Biochemist: The target is the Fe-only nitrogenase accessory protein AnfO from Pectinatus.

Target sequence: MKIAALINNCGRTISMNESGLLLLYERQKDEQWIKIQQQKYSLENIIDAEQIRKSLKEHIRILSDCHNLLVKDGRTIYRMLFENAGYHIWRFDGPAKMVFEKIAEYDYLYHKKSKEIKIKAMTNYQPLEKDTGYYYMDIRKIMSDKGIHSSAVLMPFLKSGNFKTLELDCNHMPRWFNDILGPLHLKIQDQYTDSGILKIFITKSPARQNK

Starting minibinder: LSEYAYLFTEEDMRTAREIADFSGGMYTADDVVEIVGEAYAKGEIRDISKTLRFLYKEFRAAAEAR

Predicted starting complex, target first:
Amino acid sequence: MKIAALINNCGRTISMNESGLLLLYERQKDEQWIKIQQQKYSLENIIDAEQIRKSLKEHIRILSDCHNLLVKDGRTIYRMLFENAGYHIWRFDGPAKMVFEKIAEYDYLYHKKSKEIKIKAMTNYQPLEKDTGYYYMDIRKIMSDKGIHSSAVLMPFLKSGNFKTLELDCNHMPRWFNDILGPLHLKIQDQYTDSGILKIFITKSPARQNK
Amino acid sequence: LSEYAYLFTEEDMRTAREIADFSGGMYTADDVVEIVGEAYAKGEIRDISKTLRFLYKEFRAAAEAR
């Protein structure tokens, strides 16, 4: 179990708007937390959003498999980017180590609950047949839910092959669709509606495979 | 509505809505406008539209990976 923290030299949390240290801690078998990585955290001389991207990629690379970031506060572009990268942002004003065990307990319970929610979502979300062999599903709510991956919902239906056409309403093109064209013999067409909804049409590729 | 909205062009507002959509419900468009607008007002960024295009790319890439 790993926790990242933004701290000052005294081990107290700092705002994401402040300069200090980004530390990575790892929980030992005896429940002690040891520092395994350290780097400088600075927002000085940020002039360009692309410089933010480079700095953030370096921070995320060092944090690798850590999903928890502890800070004092800060509603910043950096917070947005960490949350977008799948981090849980913890807010606490005080000595960072004081809350490590509480974060570890919550993280365990969160992952356990997320697995249960994924199982329930796979059973509750199904394409609706609108006409013989023609199915429809609005997956925009699923795509907006961090706890549910769209492939967990759609892949069982796509593998079944029990459709002629599947029409989807989407927020974006799922990248995992690139992995299904060959193995499942499917083809994909897309278009934007006037309201900005991405419509995706999935059909079988009954044409011969000579490759 | 955010007090910083007057700093945003119509295109900027569209981009903020798209970022919010890609965020999976973590942010509203008003949240994006407020965070980016405040960063501009504090001098942490110099260009709202350029920052929004950067955020759009990052949020779109993450959403497409999901």

Structural biologist: Every structure and outcome here comes from computation, with nothing measured.

Biochemist: What does D21->E + L55->Y + F59->A do to the binder?

Structural biologist: D21 grazes the target's S144, L55 rests on its M80 and L81, and F59 on M80 and N84. The combination is predicted to be very harmful, leaving no reliable binding arrangement. Reshaping both hydrophobic contacts with M80 may be responsible, but the effects cannot be separated.

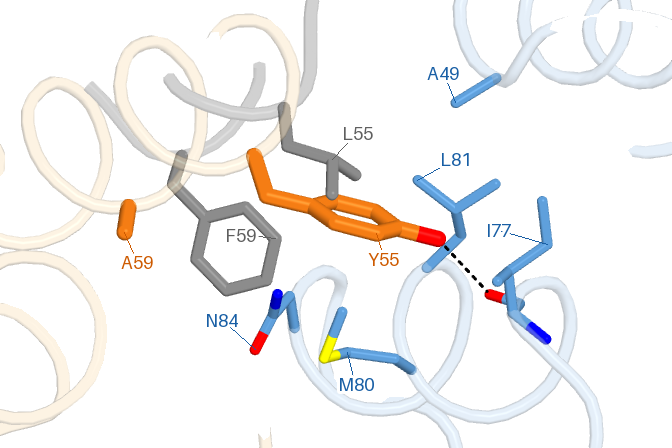
L55->Y and F59->A near target M80, L81 and N84, with old side chains gray, new ones orange and target residues blue. Here and below, any dashes link polar atoms that lie close in one sampled model; the text goes by what most predictions agree on, which may be fewer bonds.

Biochemist: And R46->M + F59->Y + A62->F?

Structural biologist: Besides F59, this alters R46, which lies against target I47, and A62, which skims target N84. Again the round is predicted to be very harmful, with no dependable placement. An added hydroxyl and a new ring might crowd the area around N84.

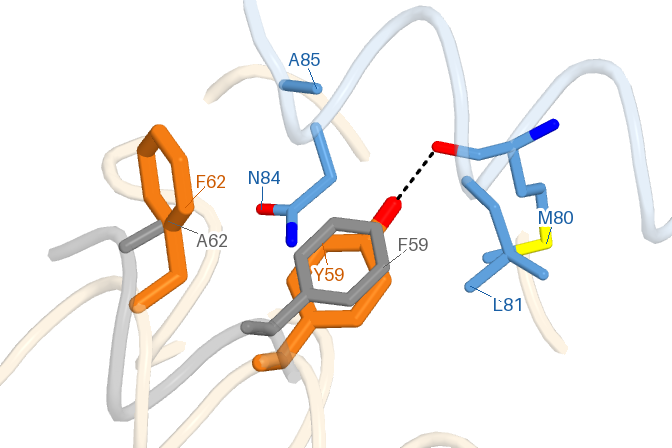
F59->Y and A62->F beside target M80, L81 and N84.

Biochemist: How about E44->R + F54->I + A62->M?

Structural biologist: E44 brushes the target's N17 and I46, F54 nestles among its A49, I52, R53 and L81, and A62 is by N84. These are predicted to be severely harmful together. The binder docks differently: R44 hydrogen-bonds to the backbone of target E83, I54 meets T76 and M62 meets R75. Losing the ring at 54 may remove an anchor.

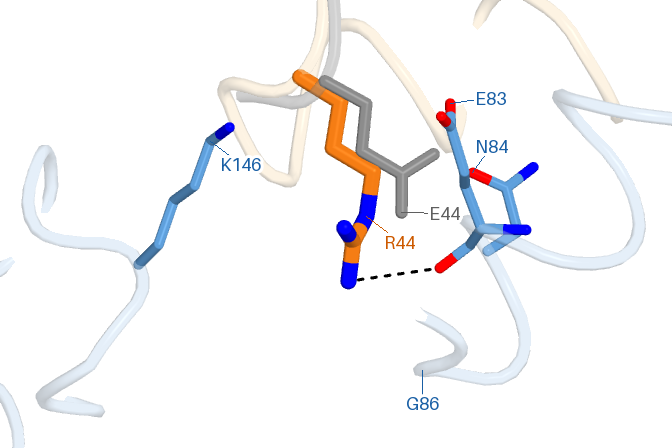
E44->R near target E83 and N84, with the old binder overlaid on the new pose.

Biochemist: What happens with F22->L?

Structural biologist: F22, in the first helix, leans on target H172. Replacing it is predicted to be harmless, though no improvement. Leucine makes no lasting target contact, suggesting that the ring contributes little. The baseline keeps F22.

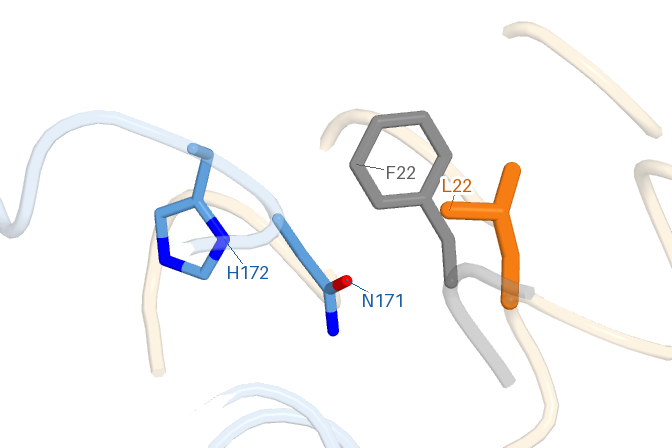
F22->L beside target N171 and H172.

Biochemist: And M26->K?

Structural biologist: This loop methionine lies against the target's E83 and K146. Lysine is predicted to be very harmful. It still touches E83, without a salt bridge, and loses K146. A positive charge probably sits poorly near that lysine.

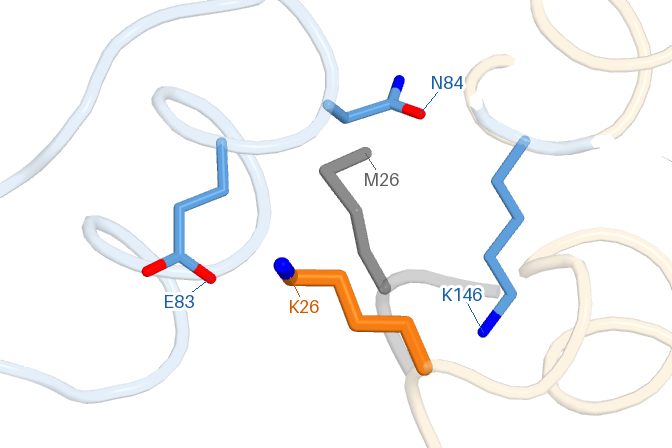
M26->K near target E83, N84 and K146.

Biochemist: What about E44->Q?

Structural biologist: E44, also in a loop, has only its light contact with target N17 and I46. The substitution is predicted to be helpful and joins the baseline. Q44 additionally grazes target I47. Elsewhere, binder R66 trades its hydrogen bond with H149 for one with S150 and meets K146, while L55 slips off M80. A neutral amide may suit the nearby isoleucines better, but the contacts offer no clear explanation.

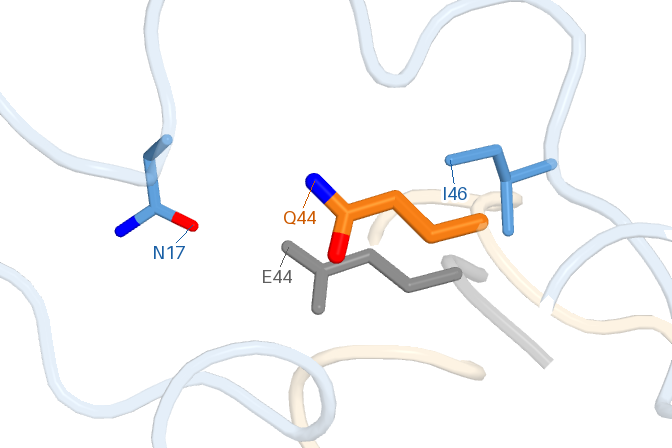
E44->Q beside target N17 and I46.

Biochemist: How does F59->V fare?

Structural biologist: From the third helix, F59 covers the target's M80 and N84. Valine there is predicted to be highly harmful. It loses M80 and hardly reaches N84, so being hydrophobic seems insufficient without the ring's size.

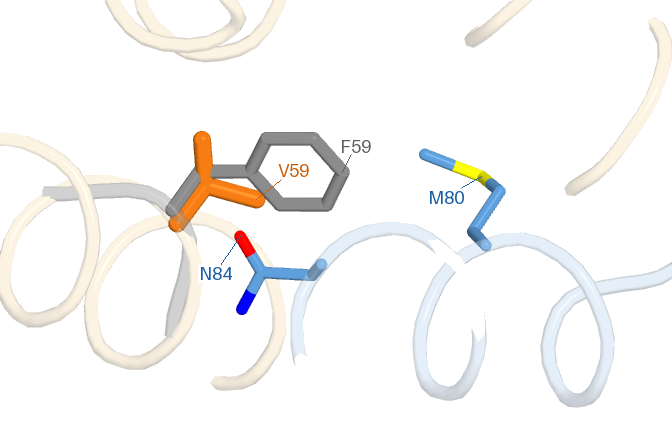
F59->V next to target M80 and N84.

Biochemist: Next, V32->E + E58->R + A65->V?

Structural biologist: V32 skims target M80, and A65 target H149 and W176. In the baseline, E58 forms a salt bridge with target R53, rests on L81 and hydrogen-bonds to N84 through backbone. The set is predicted to be very harmful, and no trustworthy complex emerges. Arginine could repel R53, and glutamate may be a poor neighbor for M80.

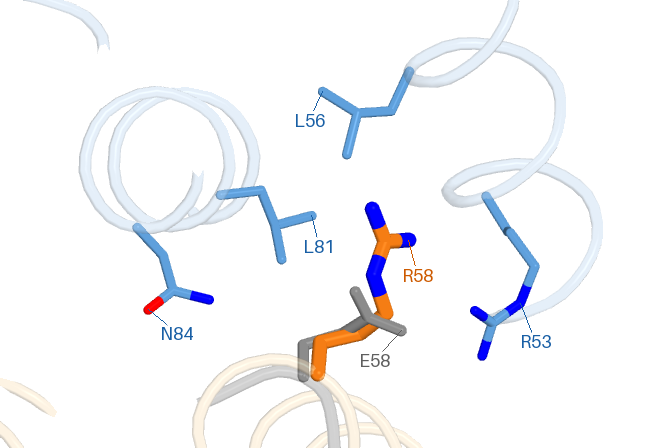
E58->R near target R53, L81 and N84, with the variant overlaid on the earlier pose.

Biochemist: What of A39->L?

Structural biologist: A39, in the second helix, sits against target I77. Enlarging it is predicted to be strongly harmful. Leucine still touches I77, and binder E34 even regains a salt bridge with target R75, so the contacts don't account for this. Space may be tight.

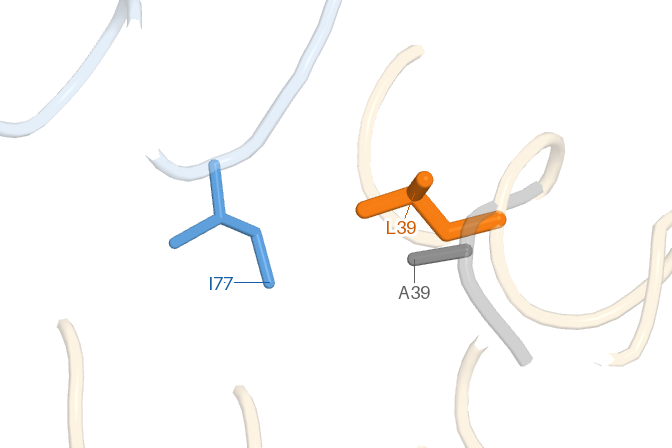
A39->L against target I77.

Biochemist: And E58->V?

Structural biologist: That replaces the glutamate touching the target's R53, L81 and N84. It is predicted to be harmful, though less drastically. Valine keeps L81 but loses the salt bridge and hydrogen bond, while binder E64 and R66 lose contacts with H172 and S150. The polar links probably help seat this helix.

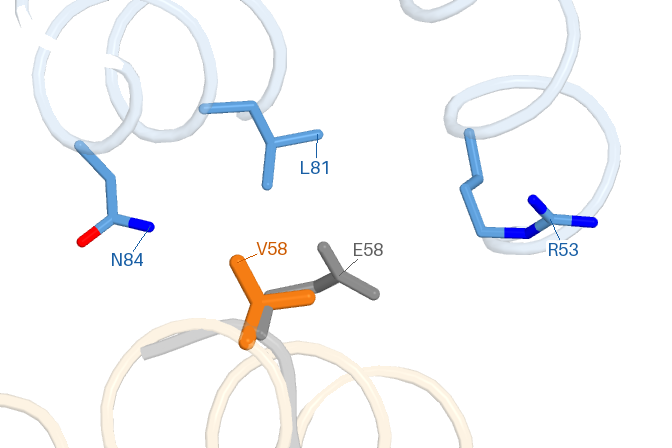
E58->V among target R53, L81 and N84.

Biochemist: What comes of K42->F + R46->Q + E58->K?

Structural biologist: K42 and R46 now only brush target N17 and I47, respectively, while E58 pairs with target R53. This round is predicted to be very harmful. The binder finds no convincing position, perhaps partly because lysine brings a like charge toward R53.

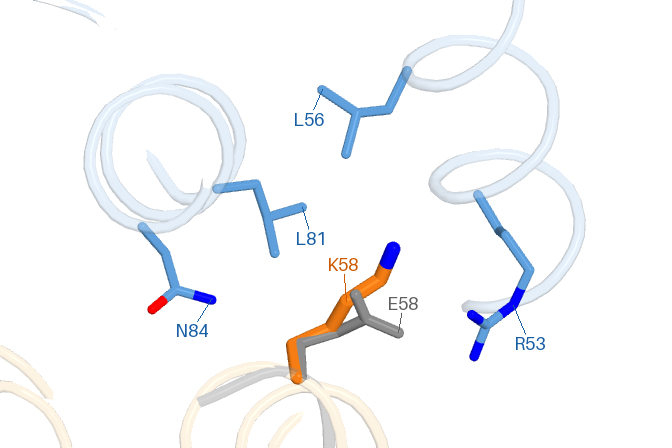
E58->K near target R53, L81 and N84, with the variant overlaid on the earlier pose.

Biochemist: And T51->L?

Structural biologist: T51, in the third helix, just reaches target I77. Leucine is predicted to be harmless, with no real gain. It presses more fully on I77, but binder E58 loses its salt bridge to R53, and the two may cancel. The baseline stays.

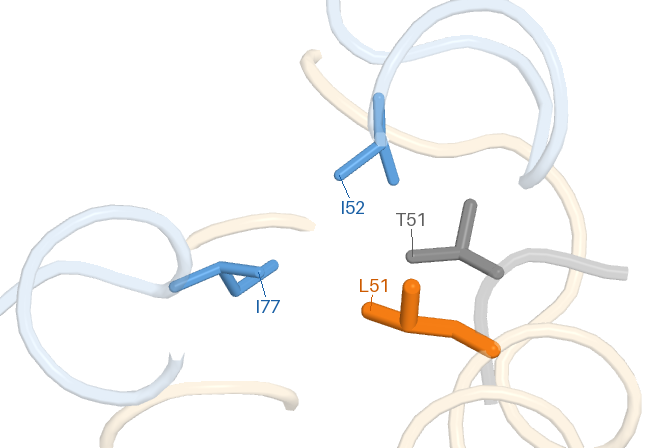
T51->L near target I52 and I77.

Biochemist: How about Y27->H + F54->A + E58->Q?

Structural biologist: Y27 lies on target M80 and hydrogen-bonds to E83, F54 occupies the patch between target A49 and L81, and E58 faces R53. Changing them together is predicted to be severely harmful. No reliable pose remains, plausibly because aromatic surface and a negative charge disappear at once.

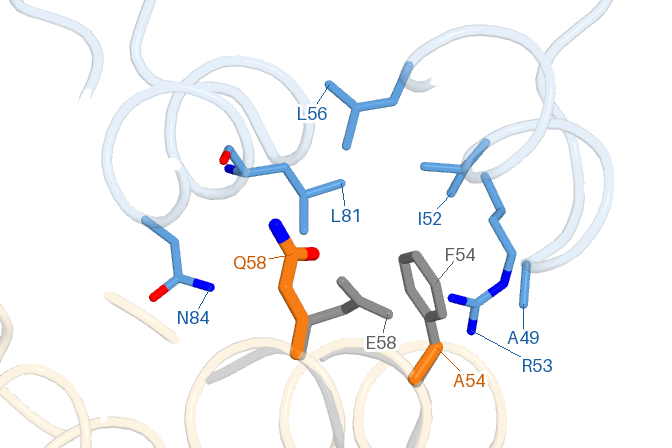
E58->Q and F54->A near target A49, I52, R53 and L81, with the variant overlaid on the earlier pose.

Biochemist: What does T51->I + K57->R + R66->Q do?

Structural biologist: T51 grazes target I77, and K57 has no consistent partner. R66 hydrogen-bonds to target S150 but lies against the similarly charged K146. The trio is predicted to be helpful and becomes the baseline. I51 settles on the target's D48 and A49, and Q66 lightly touches H149, S150 and H172. Added packing and relief from repulsion by K146 may outweigh R57's new proximity to the positive R53, but no substitution can be credited individually.

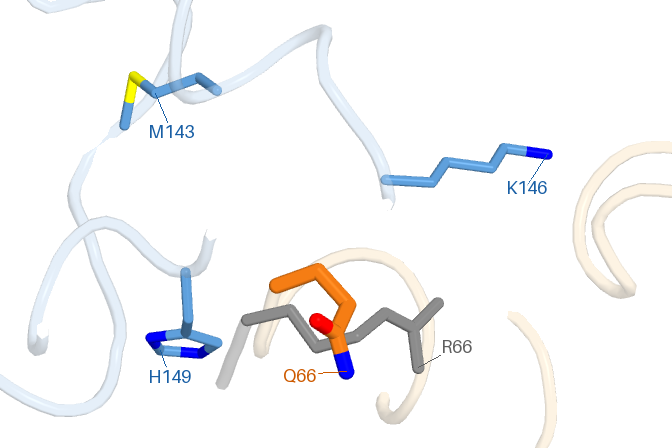
R66->Q near target M143, K146 and H149.

Biochemist: And I35->E + F59->N + Q66->I?

Structural biologist: I35 sits among the target's R75, T76, I77 and M80, F59 covers M80 and N84, and Q66 has those light contacts around H149. These substitutions are predicted to be very harmful, leaving the placement uncertain. Polar side chains at 35 and 59 likely make poor partners for M80.

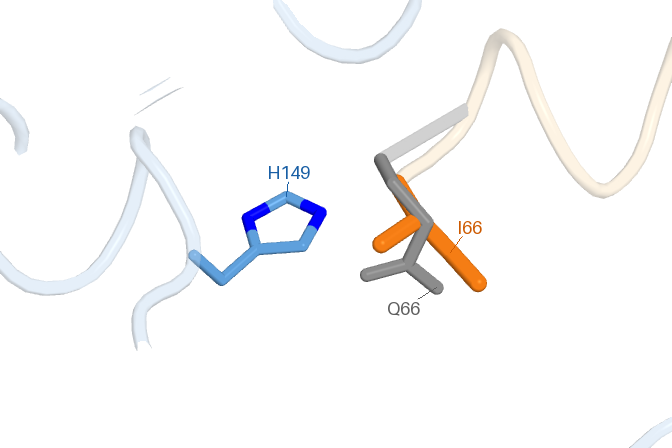
Q66->I near target H149, with the variant overlaid on the earlier pose.

Biochemist: What about G24->T + I35->F + F54->Y?

Structural biologist: G24 has no regular target contact, while I35 and F54 fill the patches around target I77 and I52, respectively. The round is predicted to be strongly harmful. T24 stays unengaged, F35 exchanges I77 for R79, and Y54 loses I52. Binder V32 gains M80 and R46 a backbone hydrogen bond to I47, but D31 loses its salt bridge to R75. The larger side chains may disturb a close fit.

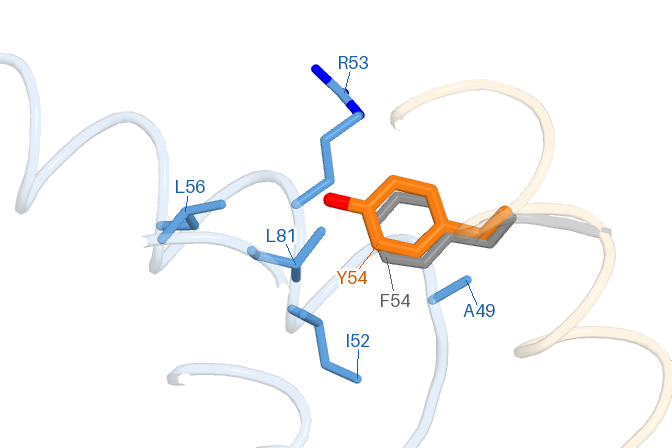
F54->Y among target A49, I52, R53 and L81.

Biochemist: Which design is best overall?

Structural biologist: The one carrying E44->Q + T51->I + K57->R + R66->Q. It is predicted to bind far better than the start, with a confidently modelled interface.

Final sequence: LSEYAYLFTEEDMRTAREIADFSGGMYTADDVVEIVGEAYAKGQIRDISKILRFLYREFRAAAEAQ

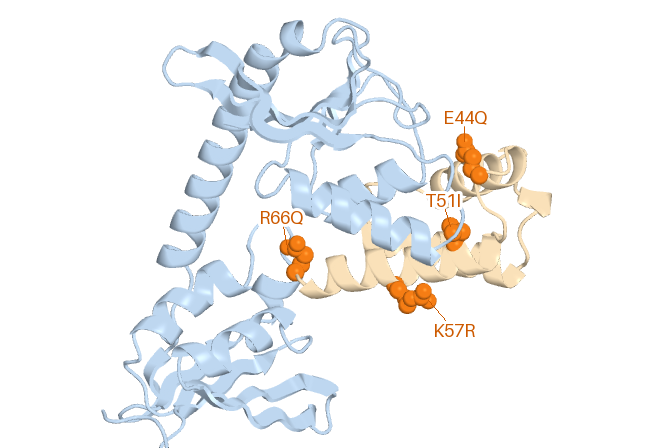
The final complex, with the target pale blue, the binder pale orange and side chains differing from the start as orange spheres.

Biochemist: So what does this target want from a binder?

Structural biologist: The predictions favor closely fitted hydrophobic side chains over its I77, M80 and L81 and the adjoining A49 and I52. The binder supplies I35, F54, L55 and F59, with the most direct evidence for a large ring at 59. Around them, the models place Y27 hydrogen-bonding to target E83 and D31 pairing with R75, and favor glutamate at 58, near R53 and N84.

At the edges, they prefer neutral glutamine at 44 and, as part of a combination, isoleucine at 51 and glutamine at 66. The ring at 22 appears dispensable. They argue against lysine at 26, extra bulk at 39 and shrinking 59. Less certainly, since these changes come in groups, they discourage positive charge at 58 and polar or oversized replacements in the hydrophobic center.